# Exploring a minibinder against a bacterial cytochrome c domain

The binder covers a largely nonpolar surface of its target, a bacterial cytochrome c domain-containing protein, where helical turns meet neighboring loops. It is a helical minibinder of 94 residues. All structures and binding outcomes here come from a prediction model, not from measurement.

Target sequence: MFDKGKDIFLNIAVCSTCHTLADAGSDGQIGPNLNEIRPDKMRVVNTVTNGIGVMPAYEDQLSTEEIDAVAHYVSISASQ

Starting binder: SKLLQRIVKLFIRIAKKAGKKVGKKVKKHVKKAVEAAENGDVKGVKKEKKKLKKIVKKVKSKLIRRKLALLVPVLMRALKMILFPDSAEDMNNQ

Predicted starting complex, target first:
Amino acid sequence: MFDKGKDIFLNIAVCSTCHTLADAGSDGQIGPNLNEIRPDKMRVVNTVTNGIGVMPAYEDQLSTEEIDAVAHYVSISASQ
Amino acid sequence: SKLLQRIVKLFIRIAKKAGKKVGKKVKKHVKKAVEAAENGDVKGVKKEKKKLKKIVKKVKSKLIRRKLALLVPVLMRALKMILFPDSAEDMNNQ
């Protein structure tokens, strides 16, 4: 699940384009730095599903399973 | 707006990685979209969105195409903040 979520973050949803997350080696500055906001899994699920501000909703592009995987990865790795 | 400038710069930078012609076309249409939004031209913004989607669809690199395809809606949401400023505060609150 963690490795699946990292692959989604980097290669499928390409969250690294806009977000900083040290574990992913990403330094995107459009969205918030995930190491600073340290979102829990549920916050990531809701934000990825619905979008917020300039961040688009992913509910039509990622399956529920894919959203769960990336949310698991982000919530764990943001707190490292 | 610093956020819009960052989005525009990133979009053009990634488009240039797809090729010189792609970079020039993306830069042209992004500039037209920003100008249309600043003039309140909602139809002009929609026109440029369609042109950007067409360019992105032709990019051969899968990873670059995905990054550009993500950035089209990001740019459009940022331009909506210019067109409809009353809703901009809700979009920035996270």

Each variant is built from and compared with the reference, the best design so far. Changes are always in the binder.

## Ala78Glu

What follows when glutamate replaces this helix 4 alanine?

Result: The variant ranks far worse. Ala78 only grazes the target's Val54, and with glutamate the model finds no reliable binding arrangement. A larger, charged side chain probably fits poorly beside that nonpolar residue.

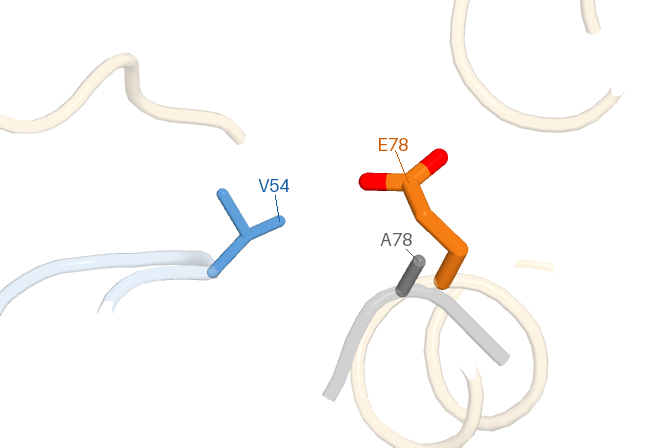
Ala78Glu beside target Val54, with the old side chain gray, the new one orange and target residues blue. Here and below, any dashes link polar atoms that lie close in one sampled model; the text counts only contacts that most of the models share.

## Ile7Gln

How does glutamine fare at this helix 1 position?

Result: Predicted affinity decreases sharply. Ile7 rests against the target's Ile30, whereas the variant has no dependable placement. A polar amide is likely a poor substitute in a contact between two hydrocarbon side chains.

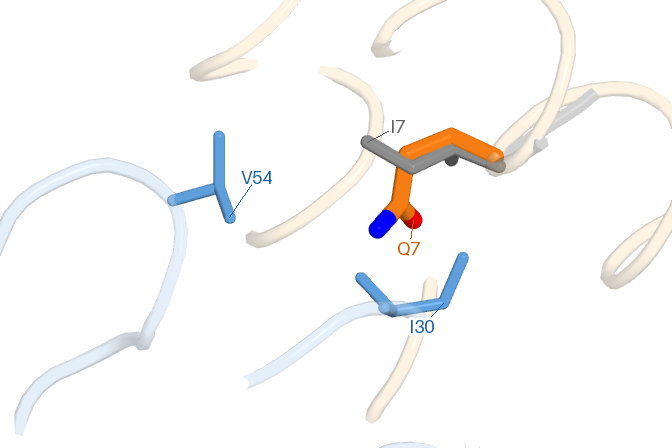
Ile7Gln near target Ile30 and Val54, with the variant overlaid on the earlier pose.

## Arg66Tyr + Arg77Pro + Met91Ala + Gln94Pro

What comes of changing two helix 4 arginines and two tail residues?

Result: The predicted effect is strongly negative, and the pose becomes uncertain. Arg66 and Arg77 hydrogen-bond to the target backbone at Asn11 and Gly53, respectively. In the tail, Gln94 contacts target Ile52, and Met91 brushes the same loop. Losing the arginine bonds and putting proline inside a helix are plausible causes, but neither is isolated.

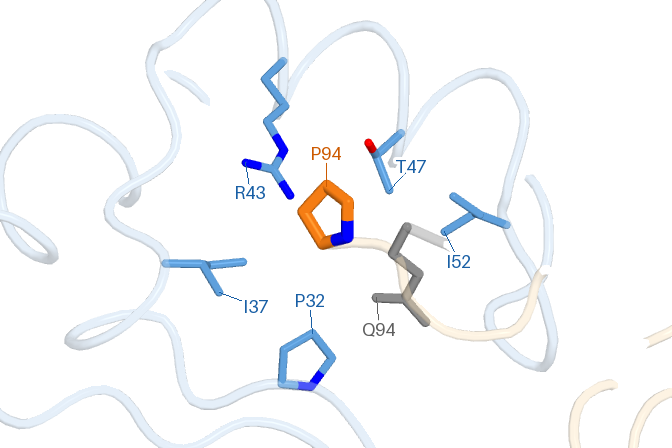
Gln94Pro near target Pro32, Thr47 and Ile52, with the variant overlaid on the earlier pose.

## Arg66Glu + Leu71Ala + Met91Ser + Asn92Val

How does this combination in helix 4 and the tail rank?

Result: It ranks much worse, with no trustworthy complex. Glutamate cannot donate Arg66's hydrogen bond, and alanine shortens the side chain that meets target Thr17. Met91 makes only glancing contact and Asn92 nothing steady, so the helix changes are the likelier, though unproven, causes.

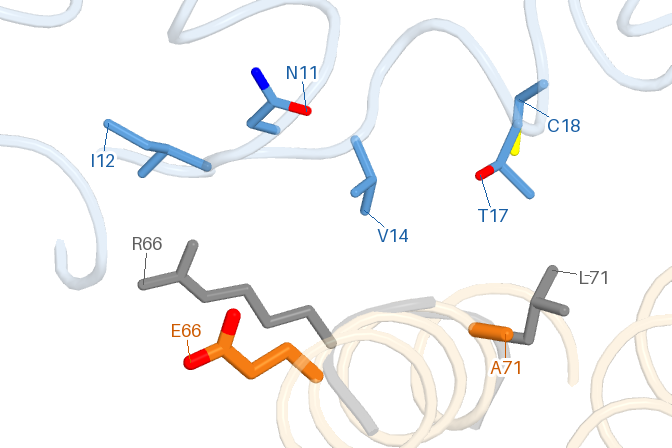
Arg66Glu and Leu71Ala near target Asn11, Val14 and Thr17.

## Arg77Val

What does valine do at position 77 in helix 4?

Result: The predicted effect is negative and large. Arg77 lies along target Val54, Met55 and Pro56 while bonding to the Gly53 backbone. Valine has neither that reach nor a side-chain donor, which may explain why the variant finds no clear position.

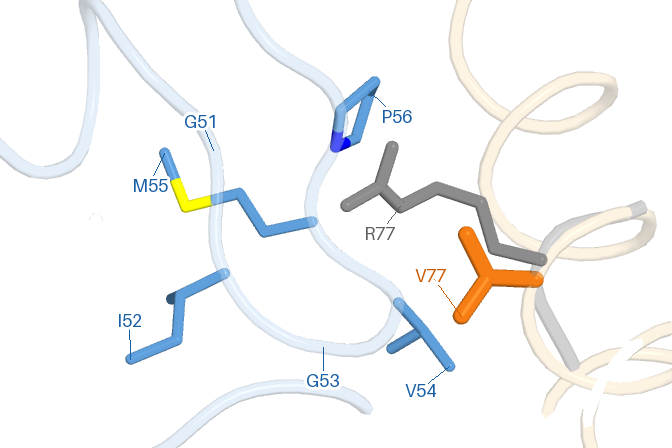
Arg77Val beside the target loop from Gly51 to Pro56, with the variant overlaid on the earlier pose.

## Leu63Ile + Leu70Lys + Pro73Arg + Met81Tyr

What happens when these changes are made along helix 4?

Result: Predicted affinity decreases, and the docking is unreliable. In the reference, Leu70 bridges target Val14 and Pro56, Pro73 meets Pro56, Met81 meets Val54, and Leu63 skims the region around Asn11. A charge at position 70, between nonpolar residues, is a reasonable suspect, but the changes cannot be separated.

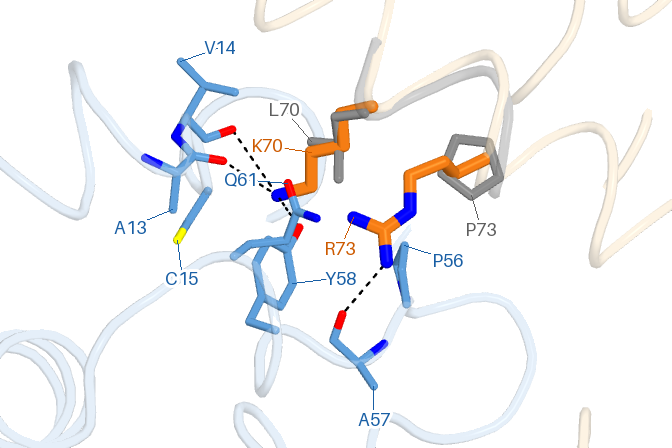
Leu70Lys and Pro73Arg near target Val14, Pro56 and Gln61.

## Arg66Val

How does valine compare with arginine at position 66 in helix 4?

Result: The variant ranks worse. Arg66 leans on target Ile12 and Val14 besides bonding to the Asn11 backbone, while the valine variant cannot be placed with confidence. A short nonpolar side chain apparently cannot replace that combination of length and hydrogen bonding.

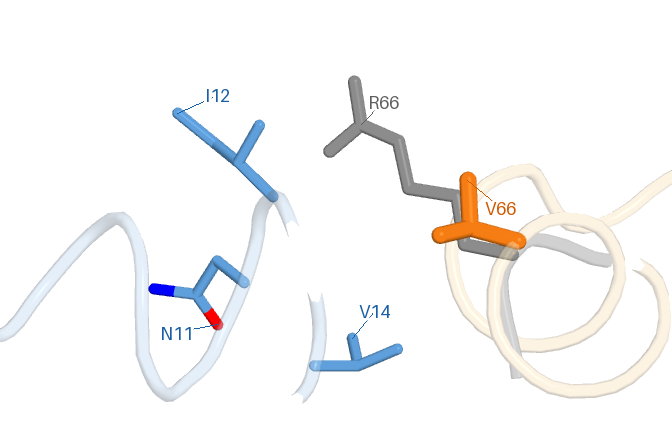
Arg66Val near target Asn11, Ile12 and Val14.

## Lys17Gln + Lys60Pro

What is the effect of replacing one lysine in helix 1 and another in a loop?

Result: The predicted effect is positive, and this variant becomes the reference. Neither position steadily touches the target before or after, so contacts do not explain the gain. Proline might stiffen the loop leading into helix 4, but its contribution is not tested alone.

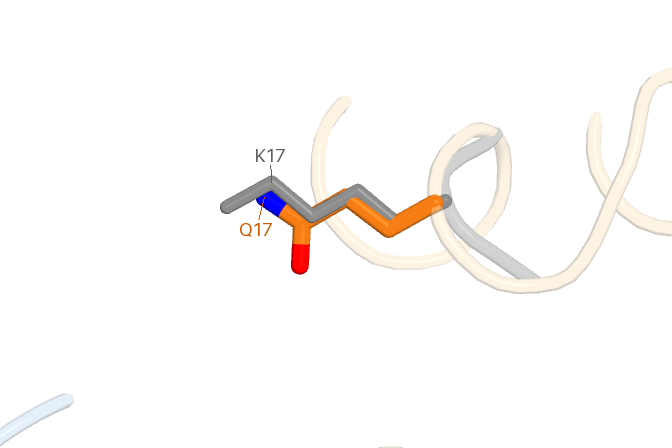
Lys17Gln, with no target residue close enough to be drawn.

## Ile14Leu + Pro60Lys

What if helix 1 takes leucine at position 14 and the loop returns to lysine?

Result: Predicted affinity decreases steeply, leaving no convincing pose. Ile14 makes marginal contact with target Thr17, and Pro60 has no steady partner. The outcome fits a structural role for the proline, although leucine's different branching could also disturb packing.

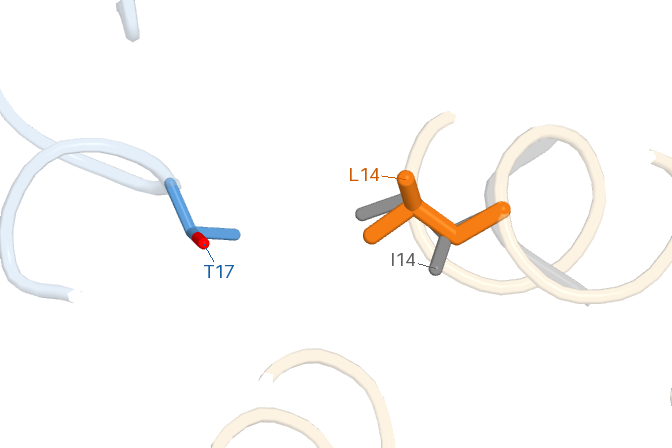
Ile14Leu beside target Thr17.

## Gln94Tyr

How does an aromatic residue fare at the binder's C-terminus?

Result: It ranks worse. In this reference, Gln94 lightly touches target His19, Pro32, Thr47, Ile52 and Met55. Tyrosine settles against Leu34, Val48 and Met55. Firmer local packing thus need not improve a design, and these contacts leave the loss unexplained.

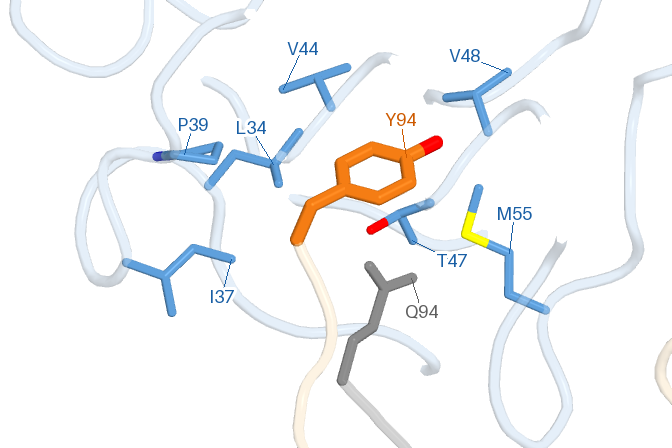
Gln94Tyr near target Leu34, Val48 and Met55, with the old binder overlaid on the new pose.

## Pro73Lys

What follows when lysine replaces the proline within helix 4?

Result: Predicted affinity increases, making this the new reference. Lys73 contacts target Pro56 as the proline does, while binder Leu70 loses touch with Thr17 and binder Val74 with Pro56. The gain may come from the backbone, since lysine restores a helical hydrogen-bond donor. Arginine would too, so the earlier loss involving Pro73Arg may reflect its accompanying changes.

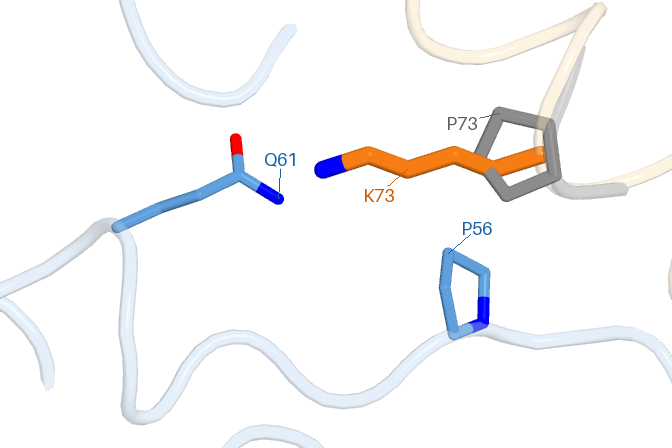
Pro73Lys near target Pro56 and Gln61.

## Leu3Met + Ile7Leu + Leu10Phe + Leu63Gln

How do hydrophobic swaps in helix 1 combine with a glutamine in helix 4?

Result: The variant ranks far worse and has no well-defined binding mode. In the reference, Leu3 meets target Val54, Ile7 and Leu10 meet Ile30, and Leu10 also reaches Thr17. Leu63 is peripheral. Shape may matter here as well as hydrophobicity, though no single change can be blamed.

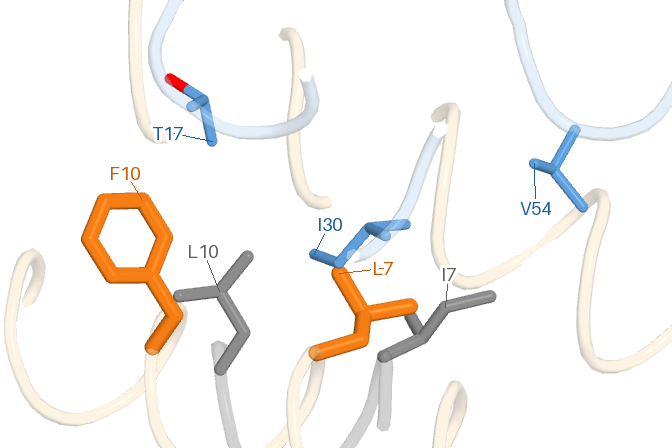
Leu10Phe and Ile7Leu near target Thr17, Ile30 and Val54.

## Asn92Met

What does methionine do at this tail position?

Result: The ranking is essentially unchanged, so the reference stays. Both side chains merely brush target Ile52 and Gly53, probably too lightly for their polarity to matter.

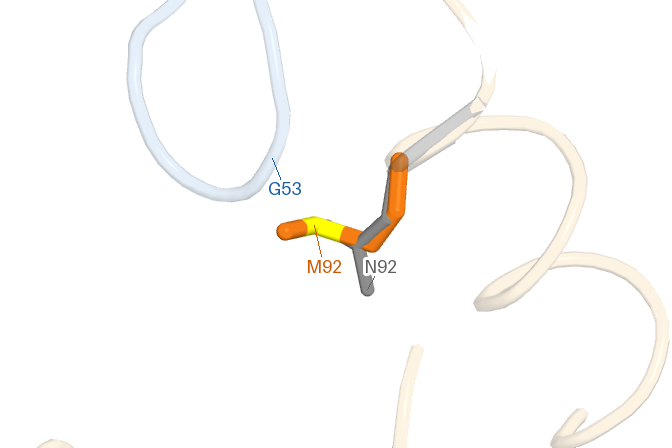
Asn92Met beside target Gly53.

## Leu10Thr + Glu35Lys + Ser61Asn + Ser87Val

What comes of these changes across helix 1, helix 2 and the loops?

Result: The variant ranks better and is carried forward as the reference. Thr10 keeps the contact with target Ile30 but gives up Thr17, and the other changed positions stay clear of the target. Binder Arg6 now lies against target Gln29 and hydrogen-bonds to its backbone. The smaller threonine may let helix 1 settle differently, but the credit belongs to the whole set.

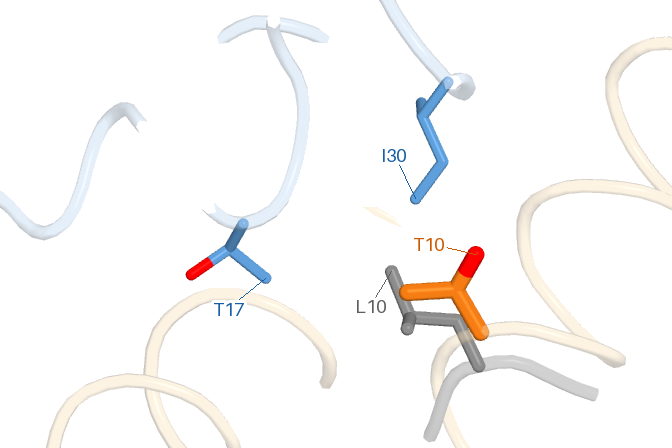
Leu10Thr near target Thr17 and Ile30.

## Glu48Gln + Asn92Met

What happens when a helix 3 charge is removed and the tail takes methionine?

Result: The predicted effect is about neutral, and neither change is kept. Position 48 has no steady target contact in either form. Met92 gains only a faint touch on target Ile52 and Gly53, consistent with a tolerant position.

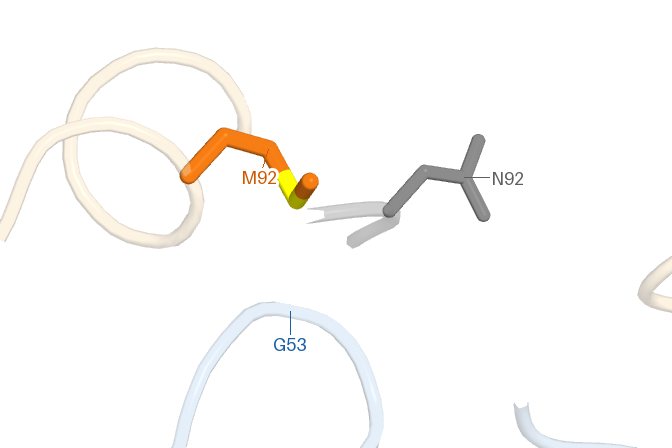
Asn92Met beside target Gly53, with the old binder overlaid on the new pose.

## Arg66Ile + Lys67Val + Asp90Pro + Gln94Tyr

How do branched residues in helix 4 fare alongside two tail changes?

Result: Predicted affinity decreases greatly, and the model cannot settle on a pose. Arg66 and Lys67 both flank target Val14, and isoleucine cannot make Arg66's bond to Asn11. Asp90 has no steady contact, and Gln94 just grazes Ile52. Replacing Arg66 and introducing Tyr94 are each unfavorable alone in earlier variants, so both may contribute.

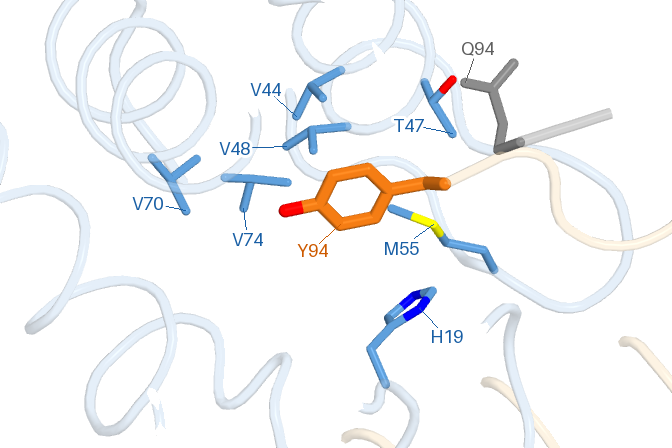
Gln94Tyr near target His19, Val48 and Met55, with the variant overlaid on the earlier pose.

## The final design

The best design is the Leu10Thr + Glu35Lys + Ser61Asn + Ser87Val variant, which also inherits Lys17Gln, Lys60Pro and Pro73Lys. It ranks far better than the start, and its interface is predicted with confidence.

Final binder: SKLLQRIVKTFIRIAKQAGKKVGKKVKKHVKKAVKAAENGDVKGVKKEKKKLKKIVKKVPNKLIRRKLALLVKVLMRALKMILFPDVAEDMNNQ

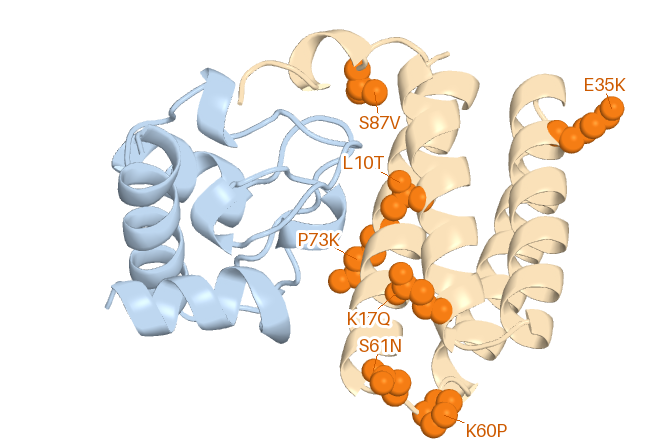
The whole final complex, with the target pale blue, the binder pale orange and side chains that differ from the start as orange spheres.

## What this target wants from a binder

The predictions favor nonpolar packing bordered by arginines that reach the target backbone. In helix 4, Arg66 bonds to target Asn11, and Arg77 to Gly53 and Met55. Between them, Leu70, Leu71 and Val74 cover target Val14, Pro56, Thr17 and Val54, helped by the long side chains of Lys67 and Lys73. In helix 1, Leu3, Ile7 and the smaller Thr10 gather around target Ile30, while Arg6 bonds to the Gln29 backbone.

Lysine is favored over proline at binder position 73. Proline at loop position 60 appears worth keeping, although it is never tested alone, and position 92 accepts either asparagine or methionine. The predictions argue against replacing Arg66 or Arg77, putting glutamine in place of Ile7, placing glutamate at position 78, or ending the binder with tyrosine.